The target is a PqqD family protein from Deinococcus: MWTADPDVLITDLQDELVLMHARSAQMYRLNDVARTIWQHLPASQETLLQALLTQYEVSPEQAGADLDRLLNELSRLEMVRRT

The starting binder is a nanobody, numbered sequentially along its chain: QVQLQESGGGLVQAGGSLRLSCAASGSTSNISRMGWYRQAPGKLRELVAAISSSGILDYADSVKGRFTISRDNAKNTVYLQMNSLKAEDTAVYYCNATVTPGDISWDYWGQGTQVTVSS

All structures and binding outcomes here are computed predictions, not measurements.

Is Asp103His expected to increase affinity? The binder's Asp103, in the CDR3 loop, rests against target Asn31 and Val33 and hydrogen-bonds to Asn31, both backbone to backbone and through a side chain. No, a large decrease is expected. The variant has no reliable placement on the target, perhaps because this loop cannot seat the larger ring.

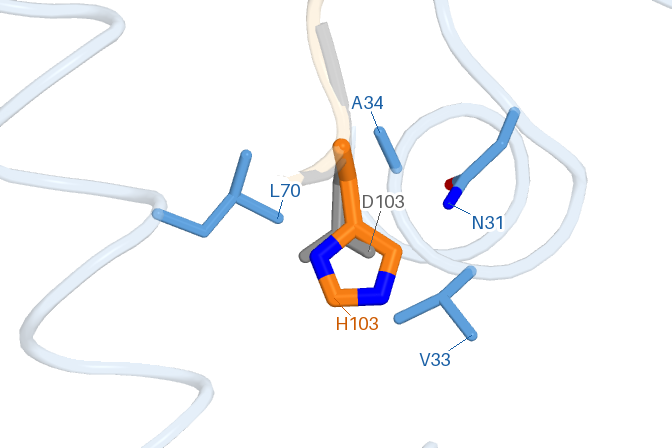
Asp103His overlaid on the earlier pose, with the old side chain gray, the new one orange, and target residues including Asn31 and Val33 blue. Only one of the repeated predictions is pictured each time, with dashes for its possible hydrogen bonds; the description keeps to bonds found in a majority of the models.

Keep or cut Asp103Pro, which replaces the same partner of target Asn31? Cut: predicted binding is far worse, and no convincing complex forms. Proline has neither a backbone NH nor a polar side chain, so it probably cannot maintain the bonds to Asn31.

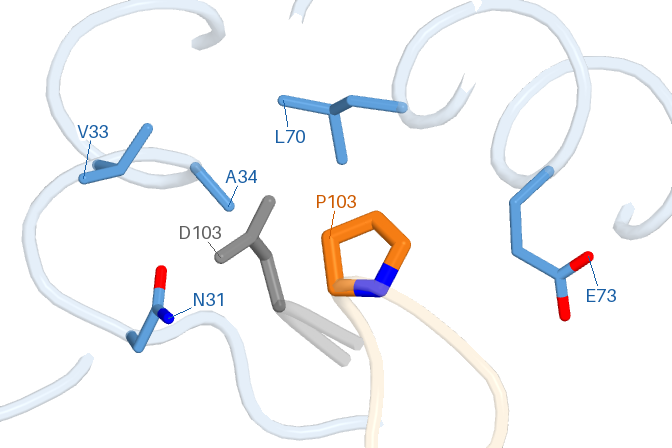
Asp103Pro overlaid on the earlier pose, near target Asn31 and Val33.

Is Pro101Val, at a proline that just grazes target Glu73, beneficial, detrimental or neutral? Detrimental, in the prediction. Valine settles against Glu73 and binder Trp106 reaches target Leu77, but binder Asp103 loses a hydrogen bond to Asn31 and binder Ile104 loses Leu77. Removing the rigid proline may shift the rest of the loop.

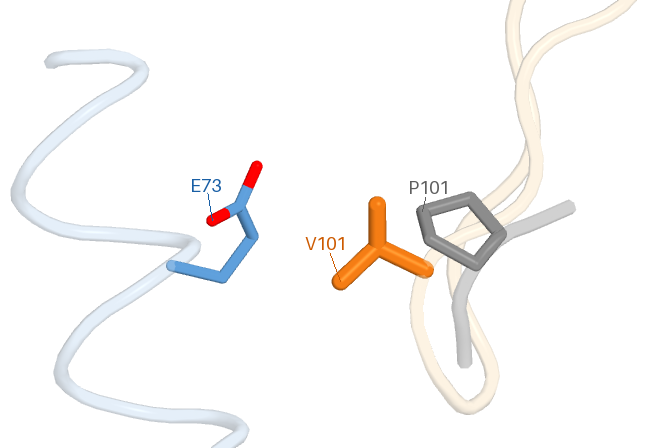
Pro101Val beside target Glu73.

True or false: Thr98Ser + Ser105Val would favor binding? Binder Thr98 only brushes target Arg29, while Ser105 lies against it and pairs with its backbone. False; the pair is predicted to disfavor binding strongly, leaving no dependable binding mode. Branched valine might crowd the backbone pairing, though neither substitution is tested alone.

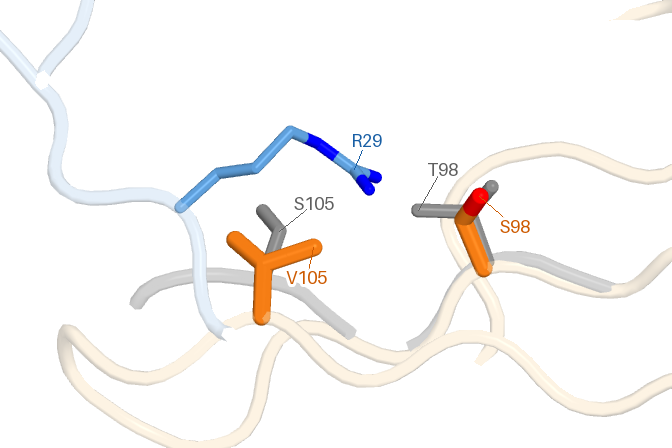
Thr98Ser + Ser105Val overlaid on the earlier pose, with target Arg29.

What is the expected effect of Asp103His + Tyr108Arg, which replaces the aspartate bonded to target Asn31 and a tyrosine with no consistent target contact? Binding is expected to diminish sharply. The binder's position is again uncertain. Asp103His did the same alone, so this round says little about the arginine.

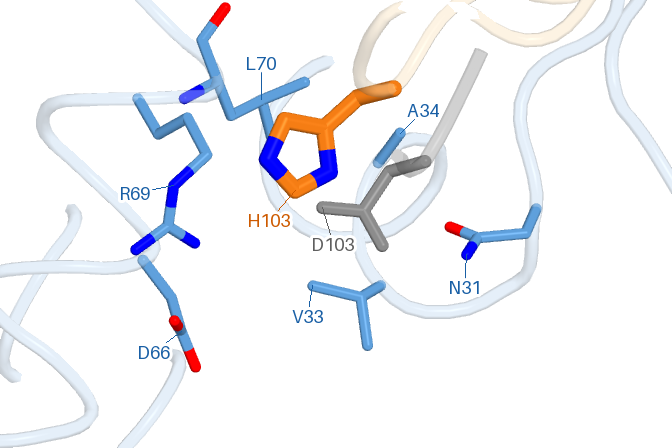
Asp103His overlaid on the earlier pose, among target Asn31, Val33, Asp66 and Leu70.

Should Ser105Tyr raise affinity, at the serine paired with the backbone of target Arg29? No, a steep drop is expected. No credible complex emerges, plausibly because an aromatic ring is hard to fit where the two chains run so close.

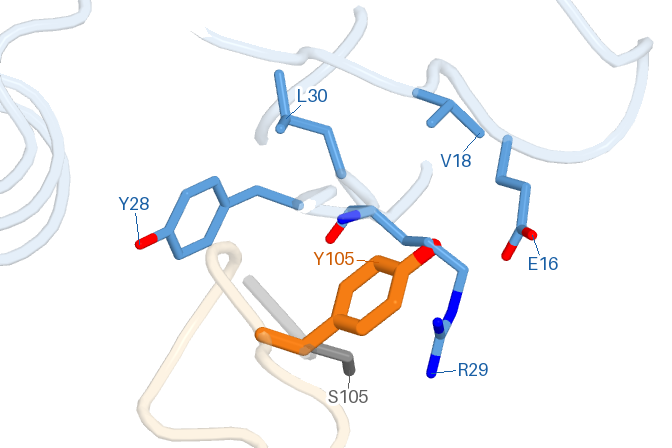
Ser105Tyr overlaid on the earlier pose, near target Glu16, Val18 and Arg29.

What is the call on Gly102Pro + Asp103His, where the glycine skims target Asn31 and the aspartate bonds to it? Keep: predicted binding improves, and this becomes the working design. His103 preserves the contacts with target Asn31 and Val33 and adds a hydrogen bond and close contact with Asp66, on a target helix. Binder Ser105 gains a hydrogen bond to Arg29, and binder Trp106 meets Leu77. Since histidine alone fared badly, proline probably shapes the loop to accommodate it.

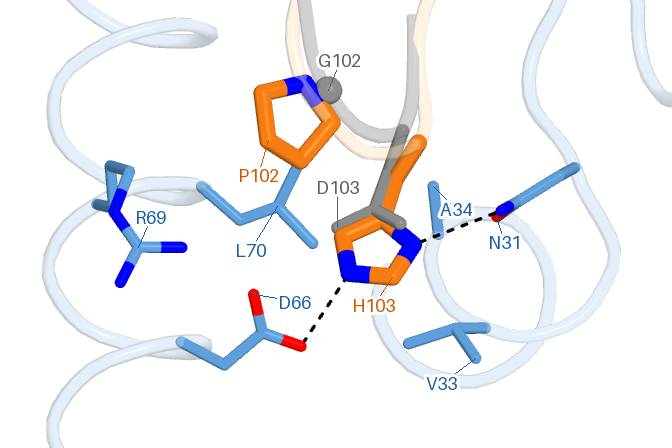
Gly102Pro + Asp103His with target Asn31, Val33, Asp66, Arg69 and Leu70.

Does Pro101Asn, replacing a faint contact with target Glu73, count as beneficial, detrimental or neutral? It is predicted to be beneficial and joins the working design. Asparagine hydrogen-bonds to Glu73, a natural partner for its amide. That seems to outweigh losing the newly gained contacts of binder Ser105 and Trp106.

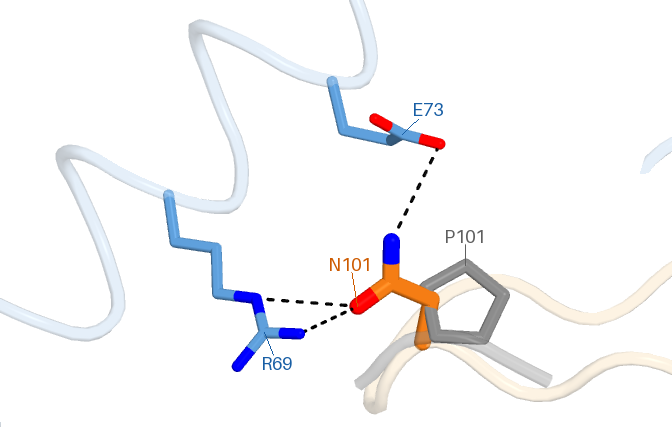
Pro101Asn beside target Arg69 and Glu73.

Is it true that Ser105Asp would favor binding, given that the serine lies against positively charged target Arg29? False; modelled binding is much weaker. Aspartate keeps the backbone pairing but forms no salt bridge. Binder Asn101 gains contact with Glu73, while binder Ile104 loses Leu77. The carboxylate may pay for shedding water without gaining a partner.

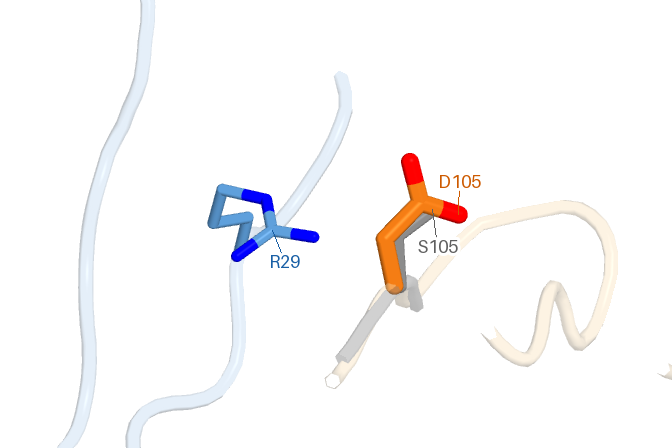
Ser105Asp beside target Arg29.

What should we expect from Pro102Gly + Trp106Asp? The proline has only slight contact with target Asn31, while the tryptophan leans on target Gln26 and Tyr28. Expect greatly diminished binding. Asp106 still touches both and hydrogen-bonds to Gln26, and binder His103 adds contacts with Ala34 and Leu70, so the contacts alone do not explain the drop. A looser loop or the loss of a broad aromatic surface could be responsible.

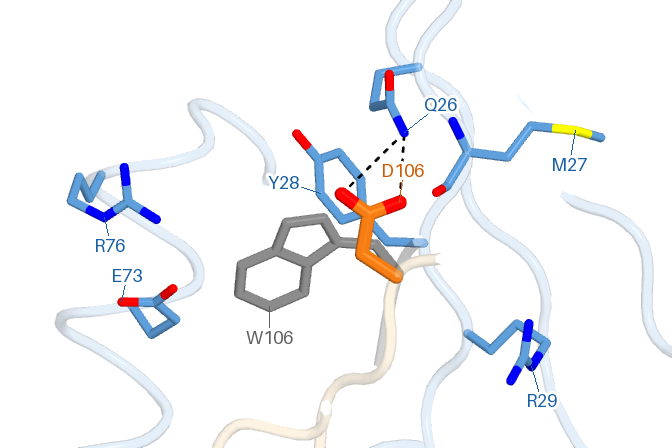
Trp106Asp with target Gln26, Tyr28 and their neighbors.

Is Asn101Val likely to increase affinity, at the residue hydrogen-bonded to target Glu73? Yes, an increase is expected, and valine is carried forward. It nestles against Glu73, while binder Ser105 regains its extra bond to Arg29 and binder Trp106 returns to Leu77, although binder Ile104 leaves Leu30. Valine here hurt the starting design, so its value apparently depends on having Pro102 and His103 alongside.

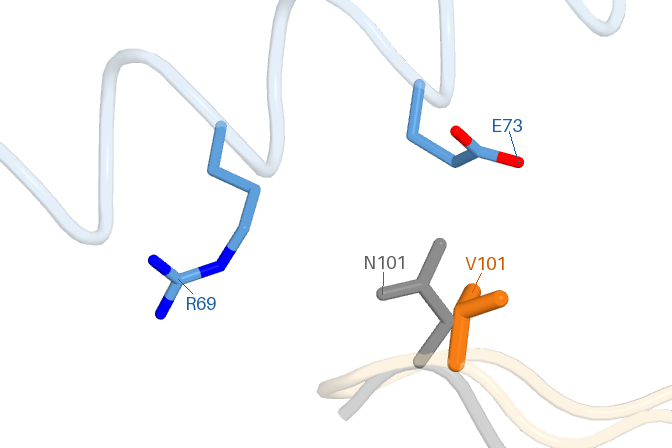
Asn101Val beside target Arg69 and Glu73.

Should His103Leu stay or go? The histidine hydrogen-bonds to target Asn31 and Asp66 and touches Val33 and Leu70. It goes: computed binding worsens greatly, with no well-defined complex. Leucine might suit the nonpolar neighbors, but its side chain can bond to neither polar one.

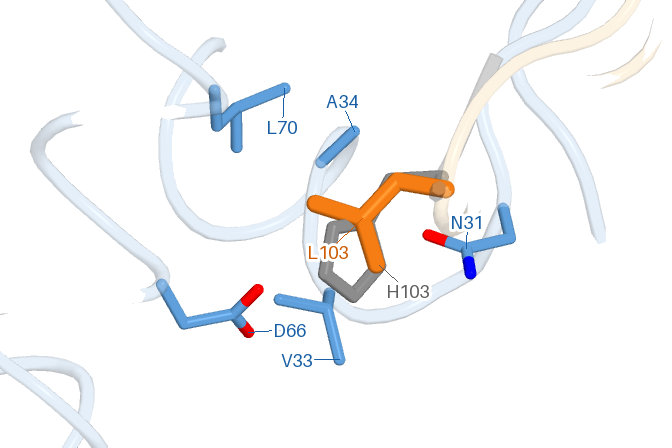
His103Leu overlaid on the earlier pose, among target Asn31, Val33, Asp66 and Leu70.

Which word fits Pro102Ala + His103Asp: beneficial, detrimental or neutral? The proline now grazes target Arg69, and the histidine bridges target Asn31 and Asp66. The prediction is detrimental. Alanine contacts target Leu70, but aspartate retains only the backbone bond to Asn31, and binder Ser105 and Trp106 also lose contacts. The missing bridge is a likely cause, though its effect cannot be separated from that of losing proline.

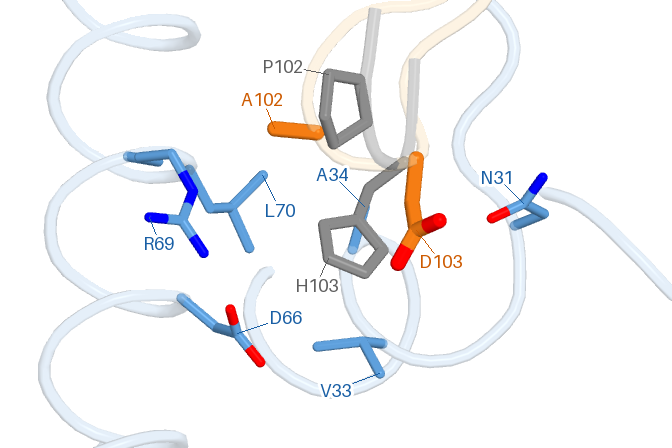
Pro102Ala + His103Asp with target Asn31, Asp66, Arg69 and Leu70.

True or false: Tyr108Arg, at a tyrosine now just within reach of target Gln26, would favor binding? True, as modelled, and it enters the working design. Arginine hydrogen-bonds to Gln26, and the binder's framework residue Gln1 gains a bond to target Tyr28. A long, flexible hydrogen-bond donor seems to suit this spot. In its earlier round, any benefit was probably masked by Asp103His without the supporting proline.

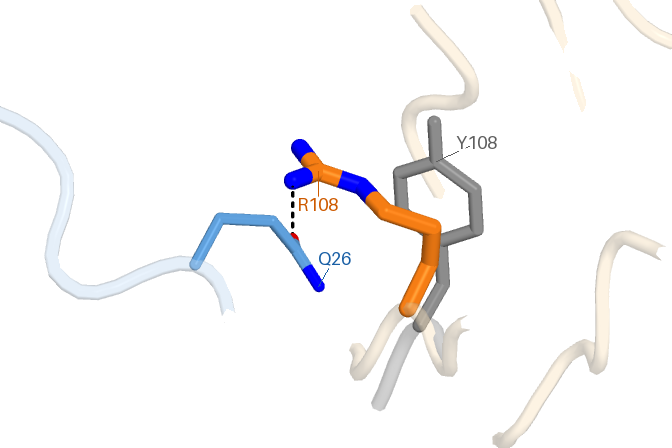
Tyr108Arg beside target Gln26.

How is Trp106Phe + Asp107Trp expected to affect binding? The tryptophan sits against target Tyr28 and Leu77, while the aspartate makes a salt bridge with target Arg29 and a backbone hydrogen bond to Gln26. It is expected to weaken binding severely. The binder cannot be placed with any certainty. Trading the salt bridge for a bulky ring is a plausible cause, but both substitutions may contribute.

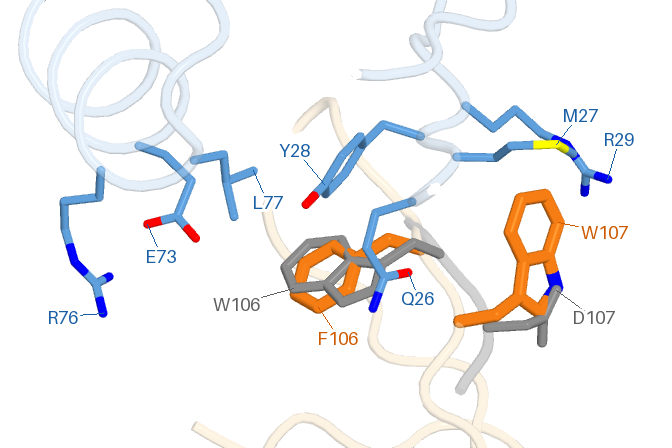
Trp106Phe + Asp107Trp overlaid on the earlier pose, with target Gln26, Tyr28, Arg29 and Leu77.

Would Ser105Asn + Trp106Phe increase affinity, replacing the serine bonded to target Arg29 and the tryptophan against target Tyr28 and Leu77? No, a large decrease is predicted. Phenylalanine keeps both of the tryptophan's partners, but asparagine holds only the backbone bond to Arg29, and binder Gln1 loses its bond to Tyr28. Either the larger residue at 105 or the smaller ring at 106 could spoil the fit.

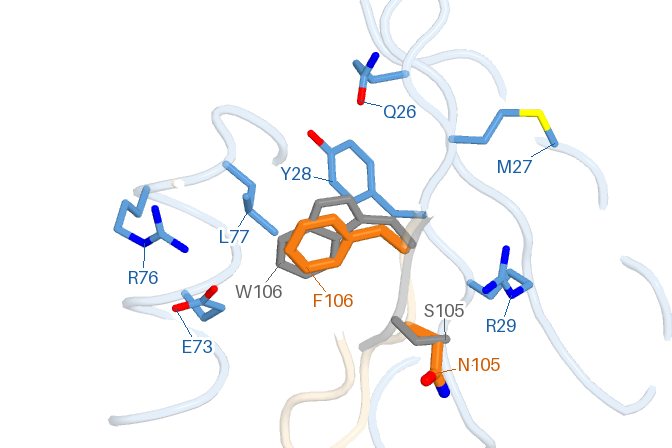
Ser105Asn + Trp106Phe with target Tyr28, Arg29 and Leu77.

The best design carries Pro101Val + Gly102Pro + Asp103His + Tyr108Arg and is predicted to bind far better than the start: QVQLQESGGGLVQAGGSLRLSCAASGSTSNISRMGWYRQAPGKLRELVAAISSSGILDYADSVKGRFTISRDNAKNTVYLQMNSLKAEDTAVYYCNATVTVPHISWDRWGQGTQVTVSS

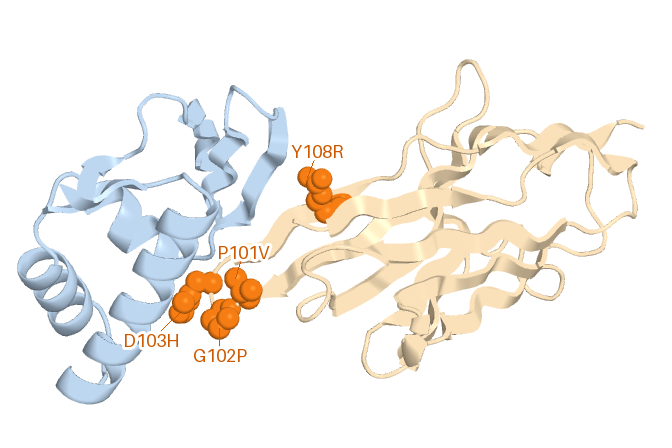
The whole final complex, with the target pale blue, the binder pale orange, and side chains that differ from the start as orange spheres.

The predictions favor a CDR3 that runs along target Gln26 to Asn31, pairing backbones through binder positions 103 and 105 while reaching the nearby helix. At 103 they favor histidine, bridging target Asn31 and Asp66, with proline before it at 102. With that pair present, valine at 101 does best against target Glu73.

Binder Ile104, never varied, supplies the hydrophobic center among target Tyr28, Leu70, Leu74 and Leu77, with the large aromatic Trp106 beside it. Small, neutral Ser105 and acidic Asp107 hold target Arg29, and binder Arg108 offers a hydrogen bond to target Gln26.

The predictions argue against proline or leucine at 103, histidine there with glycine at 102, and larger or charged replacements for Ser105. Trp106 and Asp107 also look worth preserving, although they were only ever changed as part of paired substitutions.